# Antibody changes against a Thermus thermophilus type II secretion system protein

Target sequence: MYDPLSDAVSRTEGYLKQVRAKAMATTSAYRVSVNGNRLEAAYAGTCRSPSFTPDPALQMELPQGVSAALTPGGAALCFTSRGLLMLLNGGSYTGEPILTLRDTPGRSKALKLLLGGGVVRQ

Starting Fv (H: heavy, L: light, each numbered sequentially; unprefixed residues are the target's): VH: EVQLVESGGGLVQPKGSLKLSCAASGFTFRYYNMNWVRQAPGKGLEWVARIRSKSDDAVTYYADSVKDRFTISRDDSQSMLYLQMNNLKTEDTAMYYCVRPQSDYWGQGTSVTVSS VL: DIQMTQSPASLSASVGETVTITCRASGNLTGFLAWFQQKQGKSPQLLVYNAANLKDGVPSRFSGSGSGTQYSLKINSLQPEDFGSYYCQHDDESSQTFGGGTKLEIK

Predicted complex (target, then binder):
Amino acid sequence: MYDPLSDAVSRTEGYLKQVRAKAMATTSAYRVSVNGNRLEAAYAGTCRSPSFTPDPALQMELPQGVSAALTPGGAALCFTSRGLLMLLNGGSYTGEPILTLRDTPGRSKALKLLLGGGVVRQ
Amino acid sequence: EVQLVESGGGLVQPKGSLKLSCAASGFTFRYYNMNWVRQAPGKGLEWVARIRSKSDDAVTYYADSVKDRFTISRDDSQSMLYLQMNNLKTEDTAMYYCVRPQSDYWGQGTSVTVSS
Amino acid sequence: DIQMTQSPASLSASVGETVTITCRASGNLTGFLAWFQQKQGKSPQLLVYNAANLKDGVPSRFSGSGSGTQYSLKINSLQPEDFGSYYCQHDDESSQTFGGGTKLEIK
């Protein structure tokens, strides 16, 4: 039985690992943003750059009926050239970021983003 | 077509009880988390309670204002959502809506008036 | 629980104007942010989900934005049918919280 939520978790985990790997391979910083039902990557020299250049090869659509949100809301993930995680626009948030995926019925699953750059299913 | 139809509202005295129902159709009800949201006359929207799908153990959540007085429940075989309201207060007077995630479908509401 | 402070409480504007309604969260969001329109005597209707995504069928003159604790709904080129009340909503695993609402009147 096809489960869009489980599919989205697998795809998102793979996507985040792919972006992190690209950051290290190109010695660049890569920002990941949730934009609607899509994850988008952009690069810059460092995570502190005032602007990022989109990477059209690293855009990912979520399955139909699945939405994503990052905790803290409105933040973005940034992988350094060494594969470490920085949180952008996170305000006063002090924990590890959580990426929550939610399907139409309201079921959810989460990925925790570790500061060392790893991704753990919750 | 998704439809949510609330019923069971009416006039009740303080400390009384009332049970609201919501008949769901047009979707596979048992997979959906469900919510009650209310709106007092001339006021804003206030979330009341949530019940998750049975596959998520039908976990329930309540707003502080109704906790221990209201009970949300579901009957998946009949595609029904319920709200048992006990020890009613005048501040519970509102239109009560049945709402499906992600709040994309709302019923028409059923009116509850708590008055002596 | 995250509290949502919505402003302004009421707003009067002319057809063709652009207006912005804001919601400020008491802390970083733990869930999803949405915007609703409610016309007098009717159930609320979803306009925007996930802070910035328009529901199918909602005119493109509506847009949502924001990050951190500050979120906005912008309505470009107001039309007569846009009058009514607007609410933001934060929706997480355990609860929902609505802003206090904004009544929009068209002159």

All structures and outcomes here are computed predictions, untested by experiment.

## H:p.Tyr31Lys and L:p.Leu29Ile

Problem: How do these CDR-H1 and CDR-L1 changes affect the starting design?

Solution: Predicted affinity increases, and this candidate becomes the template. H:Lys31 only grazes Pro105, as tyrosine did, and L:Ile29 keeps the backbone hydrogen bond to Gly73. L:Phe32 loses Ser67, but H:Asp56 gains Arg107, L:Asn28 gains Tyr93 and L:Thr30 gains Ala69, suggesting an indirect benefit.

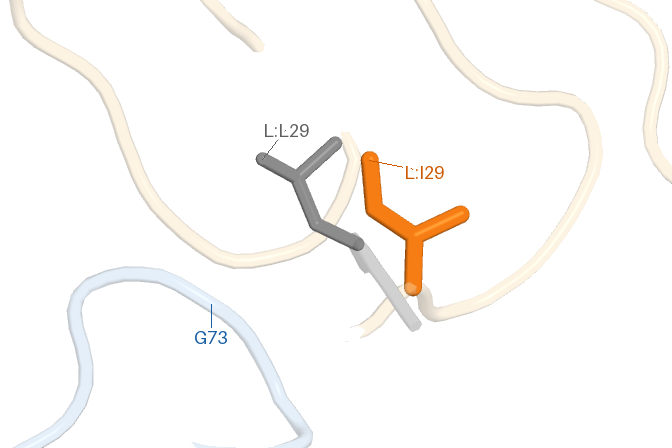
L:p.Leu29Ile near Gly73, with old side chain gray, new orange and target residues blue. In every panel, a dashed line is a polar contact in that particular model; the text counts only contacts that most of the models share.

## L:p.Ile29Asp and L:p.Phe32Glu

Problem: What do two acidic residues do in CDR-L1?

Solution: They are predicted to destabilize the complex greatly, leaving no reliable pose. The template's L:Phe32 lies against Ala68, Ala69, Thr100 and Arg102. Glutamate probably cannot replace that broad packing, though aspartate may also contribute.

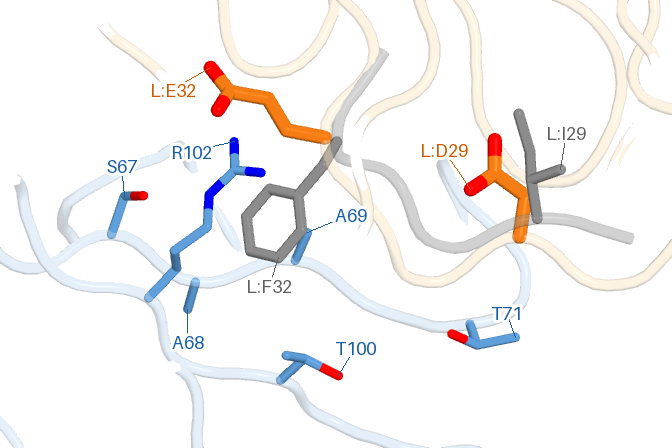
L:p.Phe32Glu and L:p.Ile29Asp on the template's pose, near Ala68, Ala69, Thr100 and Arg102.

## L:p.Gly31Asp and L:p.Glu93Ala

Problem: What follows when CDR-L1 gains a charge and CDR-L3 loses one?

Solution: Predicted affinity decreases sharply, and placement becomes uncertain. L:Glu93 only brushed Ser108, whereas L:Gly31 made a backbone hydrogen bond with Leu70, so crowding by aspartate is the likelier cause.

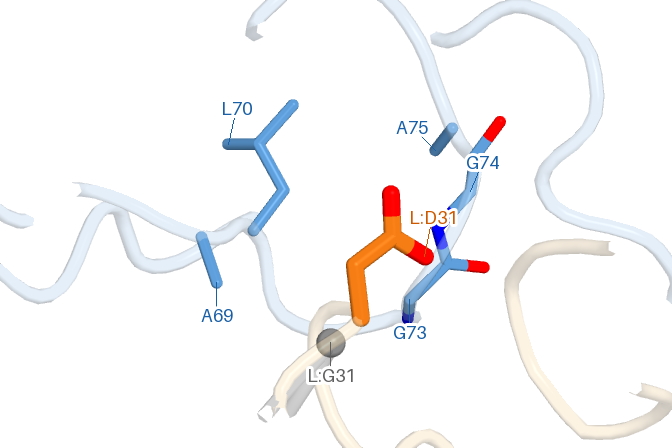
L:p.Gly31Asp on the template's pose, near Ala69, Leu70 and Gly73.

## L:p.Asn28Ile and L:p.Ile29Asn

Problem: How does exchanging these CDR-L1 neighbours fare?

Solution: The predicted effect is negative. Position L:28 still touches Pro72 and Tyr93, and L:29 still bonds to Gly73. However, hydrogen bonds from L:Thr30 to Thr71 and L:Gly31 to Leu70 disappear. Hydrophobic bulk at L:29 may help shape the loop.

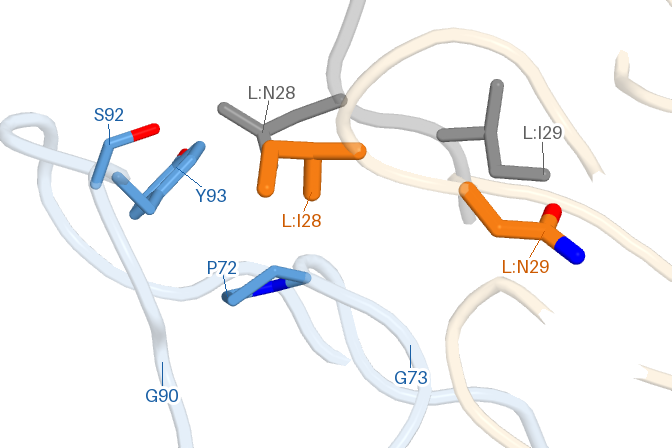
L:p.Asn28Ile and L:p.Ile29Asn near Pro72, Gly73 and Tyr93.

## H:p.Tyr32His and L:p.Thr30Ala

Problem: What do smaller side chains in CDR-H1 and CDR-L1 bring?

Solution: They are predicted to diminish binding severely, with no dependable pose. H:Tyr32 covered Thr104 and Pro105, while L:Thr30 touched Ala69 and hydrogen-bonded to Thr71. Histidine offers less surface and alanine lacks a hydroxyl; either could matter.

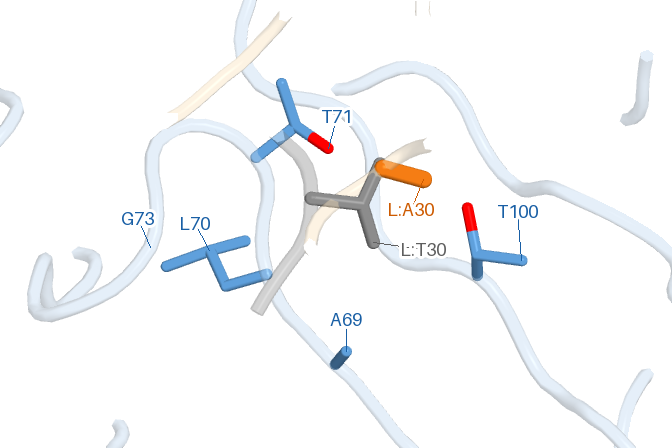
L:p.Thr30Ala near Ala69, Leu70 and Thr71.

## H:p.Lys31Ser and L:p.Gly31Ala

Problem: How does a candidate with small residues in CDR-H1 and CDR-L1 compare?

Solution: The predicted effect is strongly negative. H:31 stays marginal beside Pro105, but L:Ala31 loses the Leu70 backbone bond, and L:Thr30 loses its bond to Thr71. Even a methyl group seems to disturb this close approach.

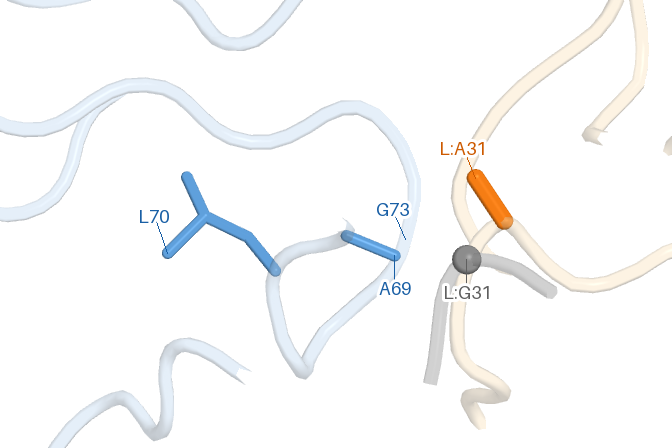
L:p.Gly31Ala near Ala69, Leu70 and Gly73.

## H:p.Asn33Lys and H:p.Asp56Glu

Problem: What comes of longer side chains in CDR-H1 and CDR-H2?

Solution: Predicted affinity is essentially unchanged, and the template stays. H:Lys33 retains hydrogen bonds to the Pro105 and Gly106 backbone, and H:Glu56 still meets Arg107. Added packing on Gly106 may be offset by lysine's positive charge near Arg102.

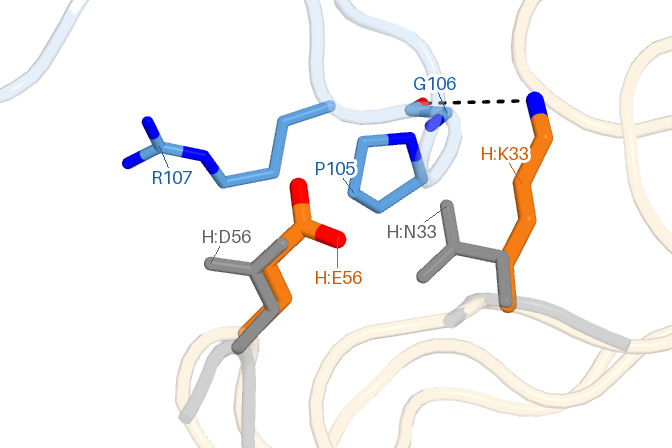
H:p.Asn33Lys and H:p.Asp56Glu near Pro105, Gly106 and Arg107.

## L:p.Gly31Pro and L:p.Glu93Asp

Problem: What happens with proline in CDR-L1 and a shorter acid in CDR-L3?

Solution: The pair is predicted to destabilize the complex markedly, and no convincing pose emerges. Proline restricts the backbone and lacks an amide hydrogen, plausibly disrupting the pairing with Leu70. L:Glu93 had little contact to lose.

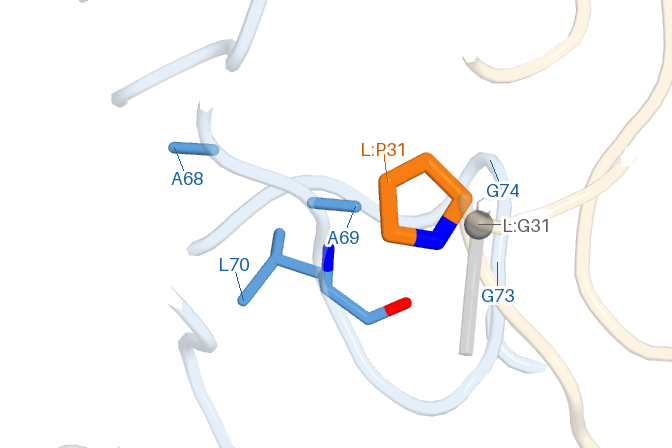
L:p.Gly31Pro on the template's pose, near Ala69, Leu70 and Gly73.

## L:p.Asn28Ser and L:p.Ile29Leu

Problem: How do these conservative CDR-L1 changes perform?

Solution: The predicted effect is roughly neutral, so neither is kept. L:Ser28 retains Tyr93 but loses Pro72, apparently a dispensable contact. L:Leu29 preserves both hydrophobic character and the Gly73 backbone bond.

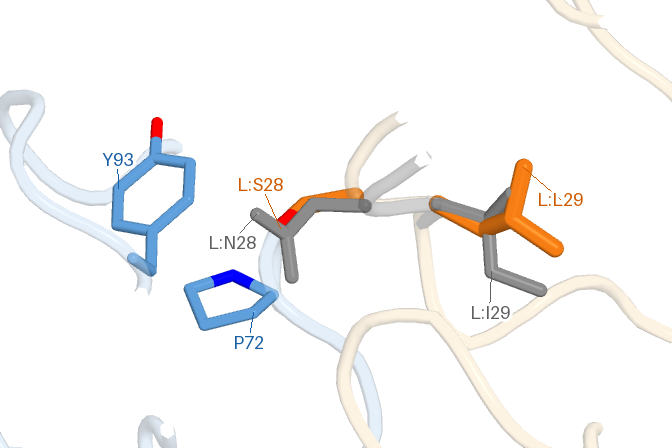
L:p.Ile29Leu and L:p.Asn28Ser near Pro72 and Tyr93.

## H:p.Asn33Tyr, H:p.Pro101Val, H:p.Asp104Phe and L:p.Thr30Asp

Problem: How does this candidate spanning CDR-H1, CDR-H3 and CDR-L1 fare?

Solution: Predicted affinity decreases steeply, without a trustworthy pose. H:Asn33 and H:Pro101 both met Pro105 and Gly106, where tyrosine might not fit. L:Asp30 replaces the hydroxyl that bonded to Thr71, while H:Asp104 had no stable contact. No single cause can be isolated.

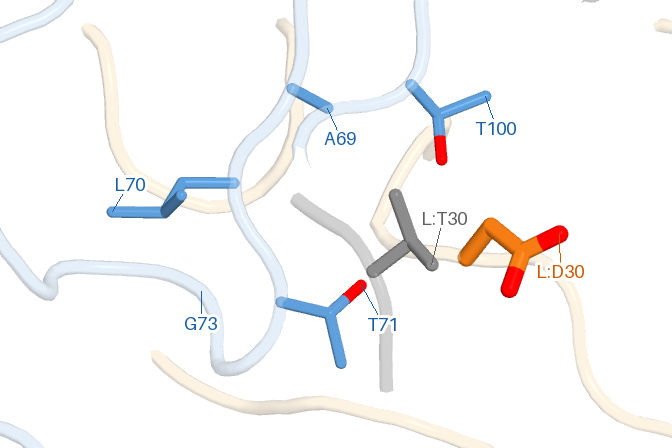
L:p.Thr30Asp near Ala69, Leu70 and Thr71.

## H:p.Pro101Ala, H:p.Gln102Leu, L:p.Ala51Thr and L:p.Glu93Asp

Problem: What do these changes in CDR-H3, CDR-L2 and CDR-L3 produce?

Solution: Together they are predicted to boost binding, and all enter the template. H:Leu102 gives up glutamine's hydrogen bonds to Arg102 and Asp103 but packs against Arg102 and Gly106, perhaps favoring arginine's nonpolar stem. H:Ala101 keeps Pro105 while releasing Gly106. L:Asp93 hydrogen-bonds to Ser108, L:Thr51 makes no lasting contact, and L:Thr30 loses its hold on Ala69 and Thr71. Individual contributions remain unresolved.

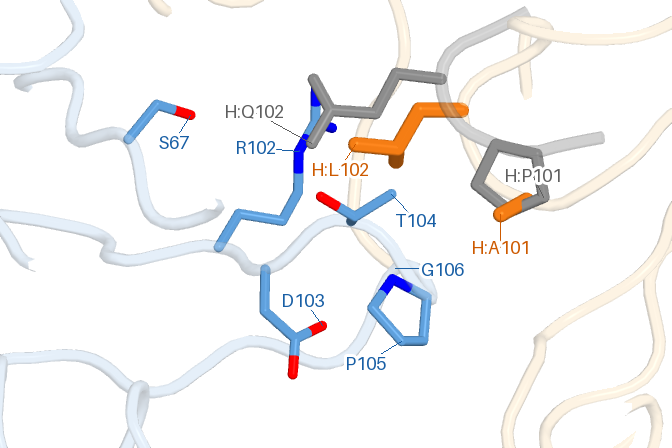
H:p.Gln102Leu and H:p.Pro101Ala near Arg102, Asp103, Pro105 and Gly106.

## H:p.Tyr32Asp and H:p.Leu102Tyr

Problem: What results when CDR-H1 loses a ring and CDR-H3 gains one?

Solution: The changes are predicted to diminish binding greatly, leaving the pose undefined. Aspartate removes the aromatic surface against Thr104 and Pro105, and tyrosine may be too bulky for leucine's place beside Arg102 and Gly106.

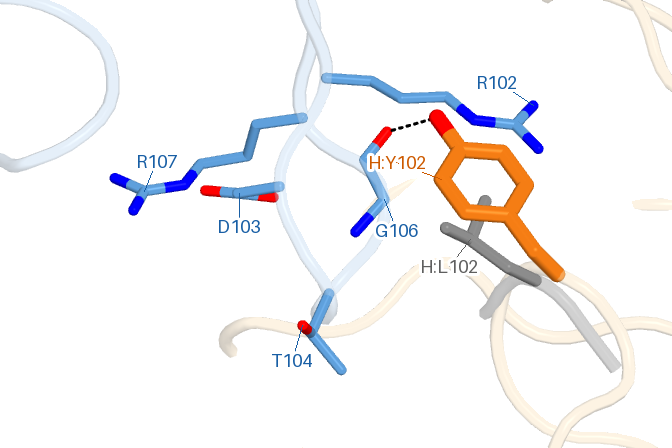
H:p.Leu102Tyr near Arg102, Thr104 and Gly106.

## H:p.Asn33Trp and H:p.Ala101Leu

Problem: What does extra bulk in CDR-H1 and CDR-H3 do?

Solution: The predicted effect is heavily negative, with no credible placement. Both original residues contact Pro105, and H:Asn33 also bonds to Gly106. Enlarging them together probably crowds this target loop.

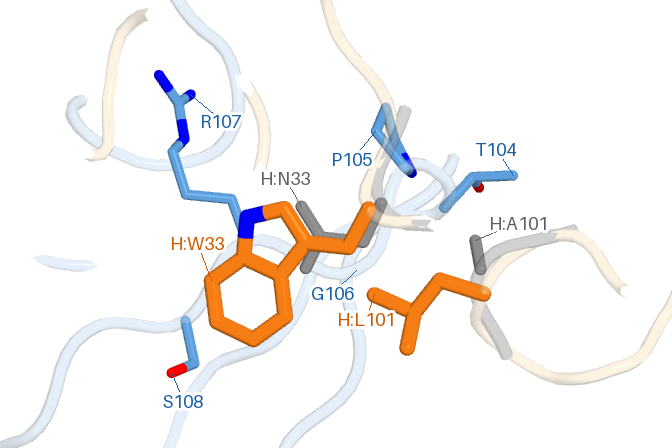
H:p.Asn33Trp and H:p.Ala101Leu on the template's pose, near Pro105 and Gly106.

## H:p.Ser103Phe and L:p.Thr30Ser

Problem: How does a larger CDR-H3 residue combine with a smaller CDR-L1 residue?

Solution: The combination is predicted to stabilize the complex and becomes the template. H:103 has no persistent target contact before or after. L:Ser30, like threonine, only skims Leu70, Thr71 and Gly73. These contacts do not explain the gain.

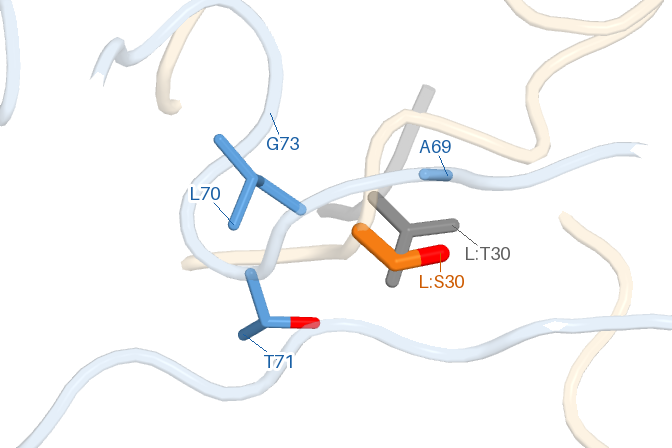
L:p.Thr30Ser near Leu70, Thr71 and Gly73.

## H:p.Lys31Tyr, H:p.Ala101Pro, H:p.Leu102Gln and L:p.Ser30Thr

Problem: What happens when these CDR-H1, CDR-H3 and CDR-L1 positions regain their starting residues?

Solution: Predicted affinity decreases. H:Gln102 bonds to the Asp103 backbone again, L:Thr30 bonds to Thr71, and H:Pro101 regains Gly106, while H:31 stays peripheral. Leucine's packing on Thr104 and Gly106 is lost and may be worth more than the restored bonds.

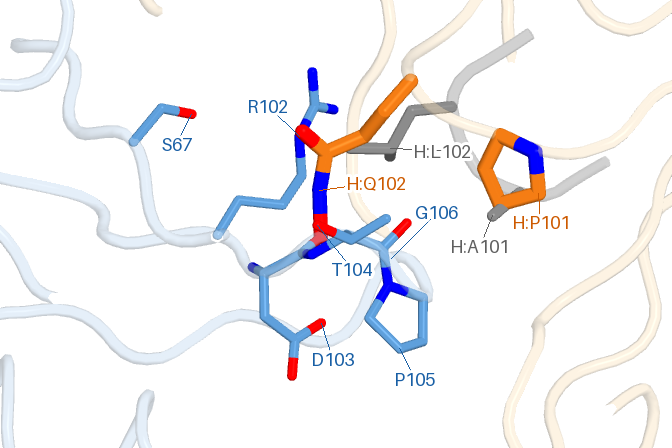
H:p.Leu102Gln and H:p.Ala101Pro near Arg102, Asp103, Thr104 and Gly106.

## L:p.Gly31His and L:p.Phe32Thr

Problem: What follows from moving a ring one position earlier in CDR-L1?

Solution: The move is predicted to destabilize the complex severely, and no reliable pose remains. Histidine likely obstructs backbone pairing with Leu70, while threonine probably cannot span phenylalanine's patch of Ala68, Ala69, Thr100 and Arg102.

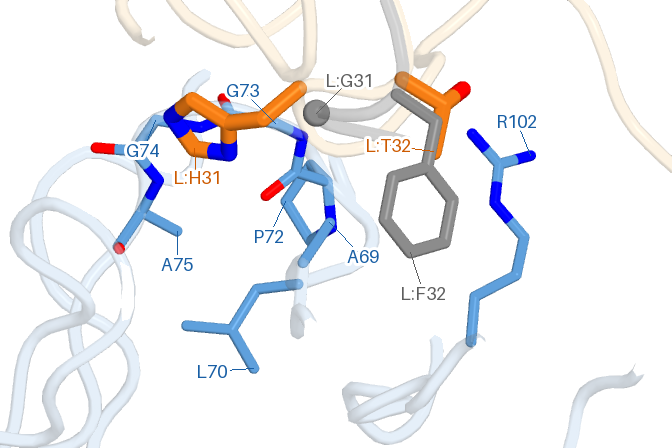
L:p.Phe32Thr and L:p.Gly31His on the template's pose, near Ala69, Leu70 and Arg102.

## What the target wants

The best design is the template completed by H:p.Ser103Phe and L:p.Thr30Ser, with far higher predicted affinity than the start: VH: EVQLVESGGGLVQPKGSLKLSCAASGFTFRKYNMNWVRQAPGKGLEWVARIRSKSDDAVTYYADSVKDRFTISRDDSQSMLYLQMNNLKTEDTAMYYCVRALFDYWGQGTSVTVSS VL: DIQMTQSPASLSASVGETVTITCRASGNISGFLAWFQQKQGKSPQLLVYNTANLKDGVPSRFSGSGSGTQYSLKINSLQPEDFGSYYCQHDDDSSQTFGGGTKLEIK

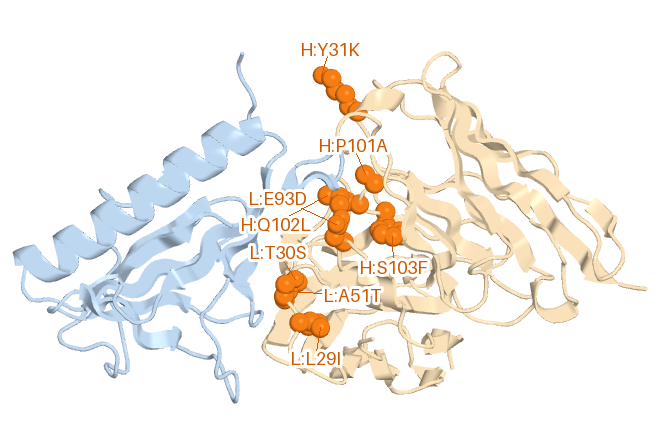
The final complex, target pale blue and binder pale orange, with changed side chains as orange spheres.

On the light chain, the predictions favor close backbone pairing with Leu70 and Gly73, supported by glycine at L:31, a hydrophobic L:29 and serine or threonine at L:30. Aromatic L:Phe32 covers the adjacent target strands. The L:Asp91 salt bridge to Arg102 and the bonds from L:Asn50 to Ser67 and L:Gly68 to Gly73 also feature, though no candidate changes those residues.

On the heavy chain, they favor gripping the Arg102 to Gly106 stretch with aromatic H:Tyr32, a nonaromatic H:33, a small H:101 and leucine at H:102.

They disfavor any side chain at L:31, polar residues at L:29, loss of either H:Tyr32 or L:Phe32, and large rings at H:33 or H:102. Because every candidate combines changes, these preferences remain inferences.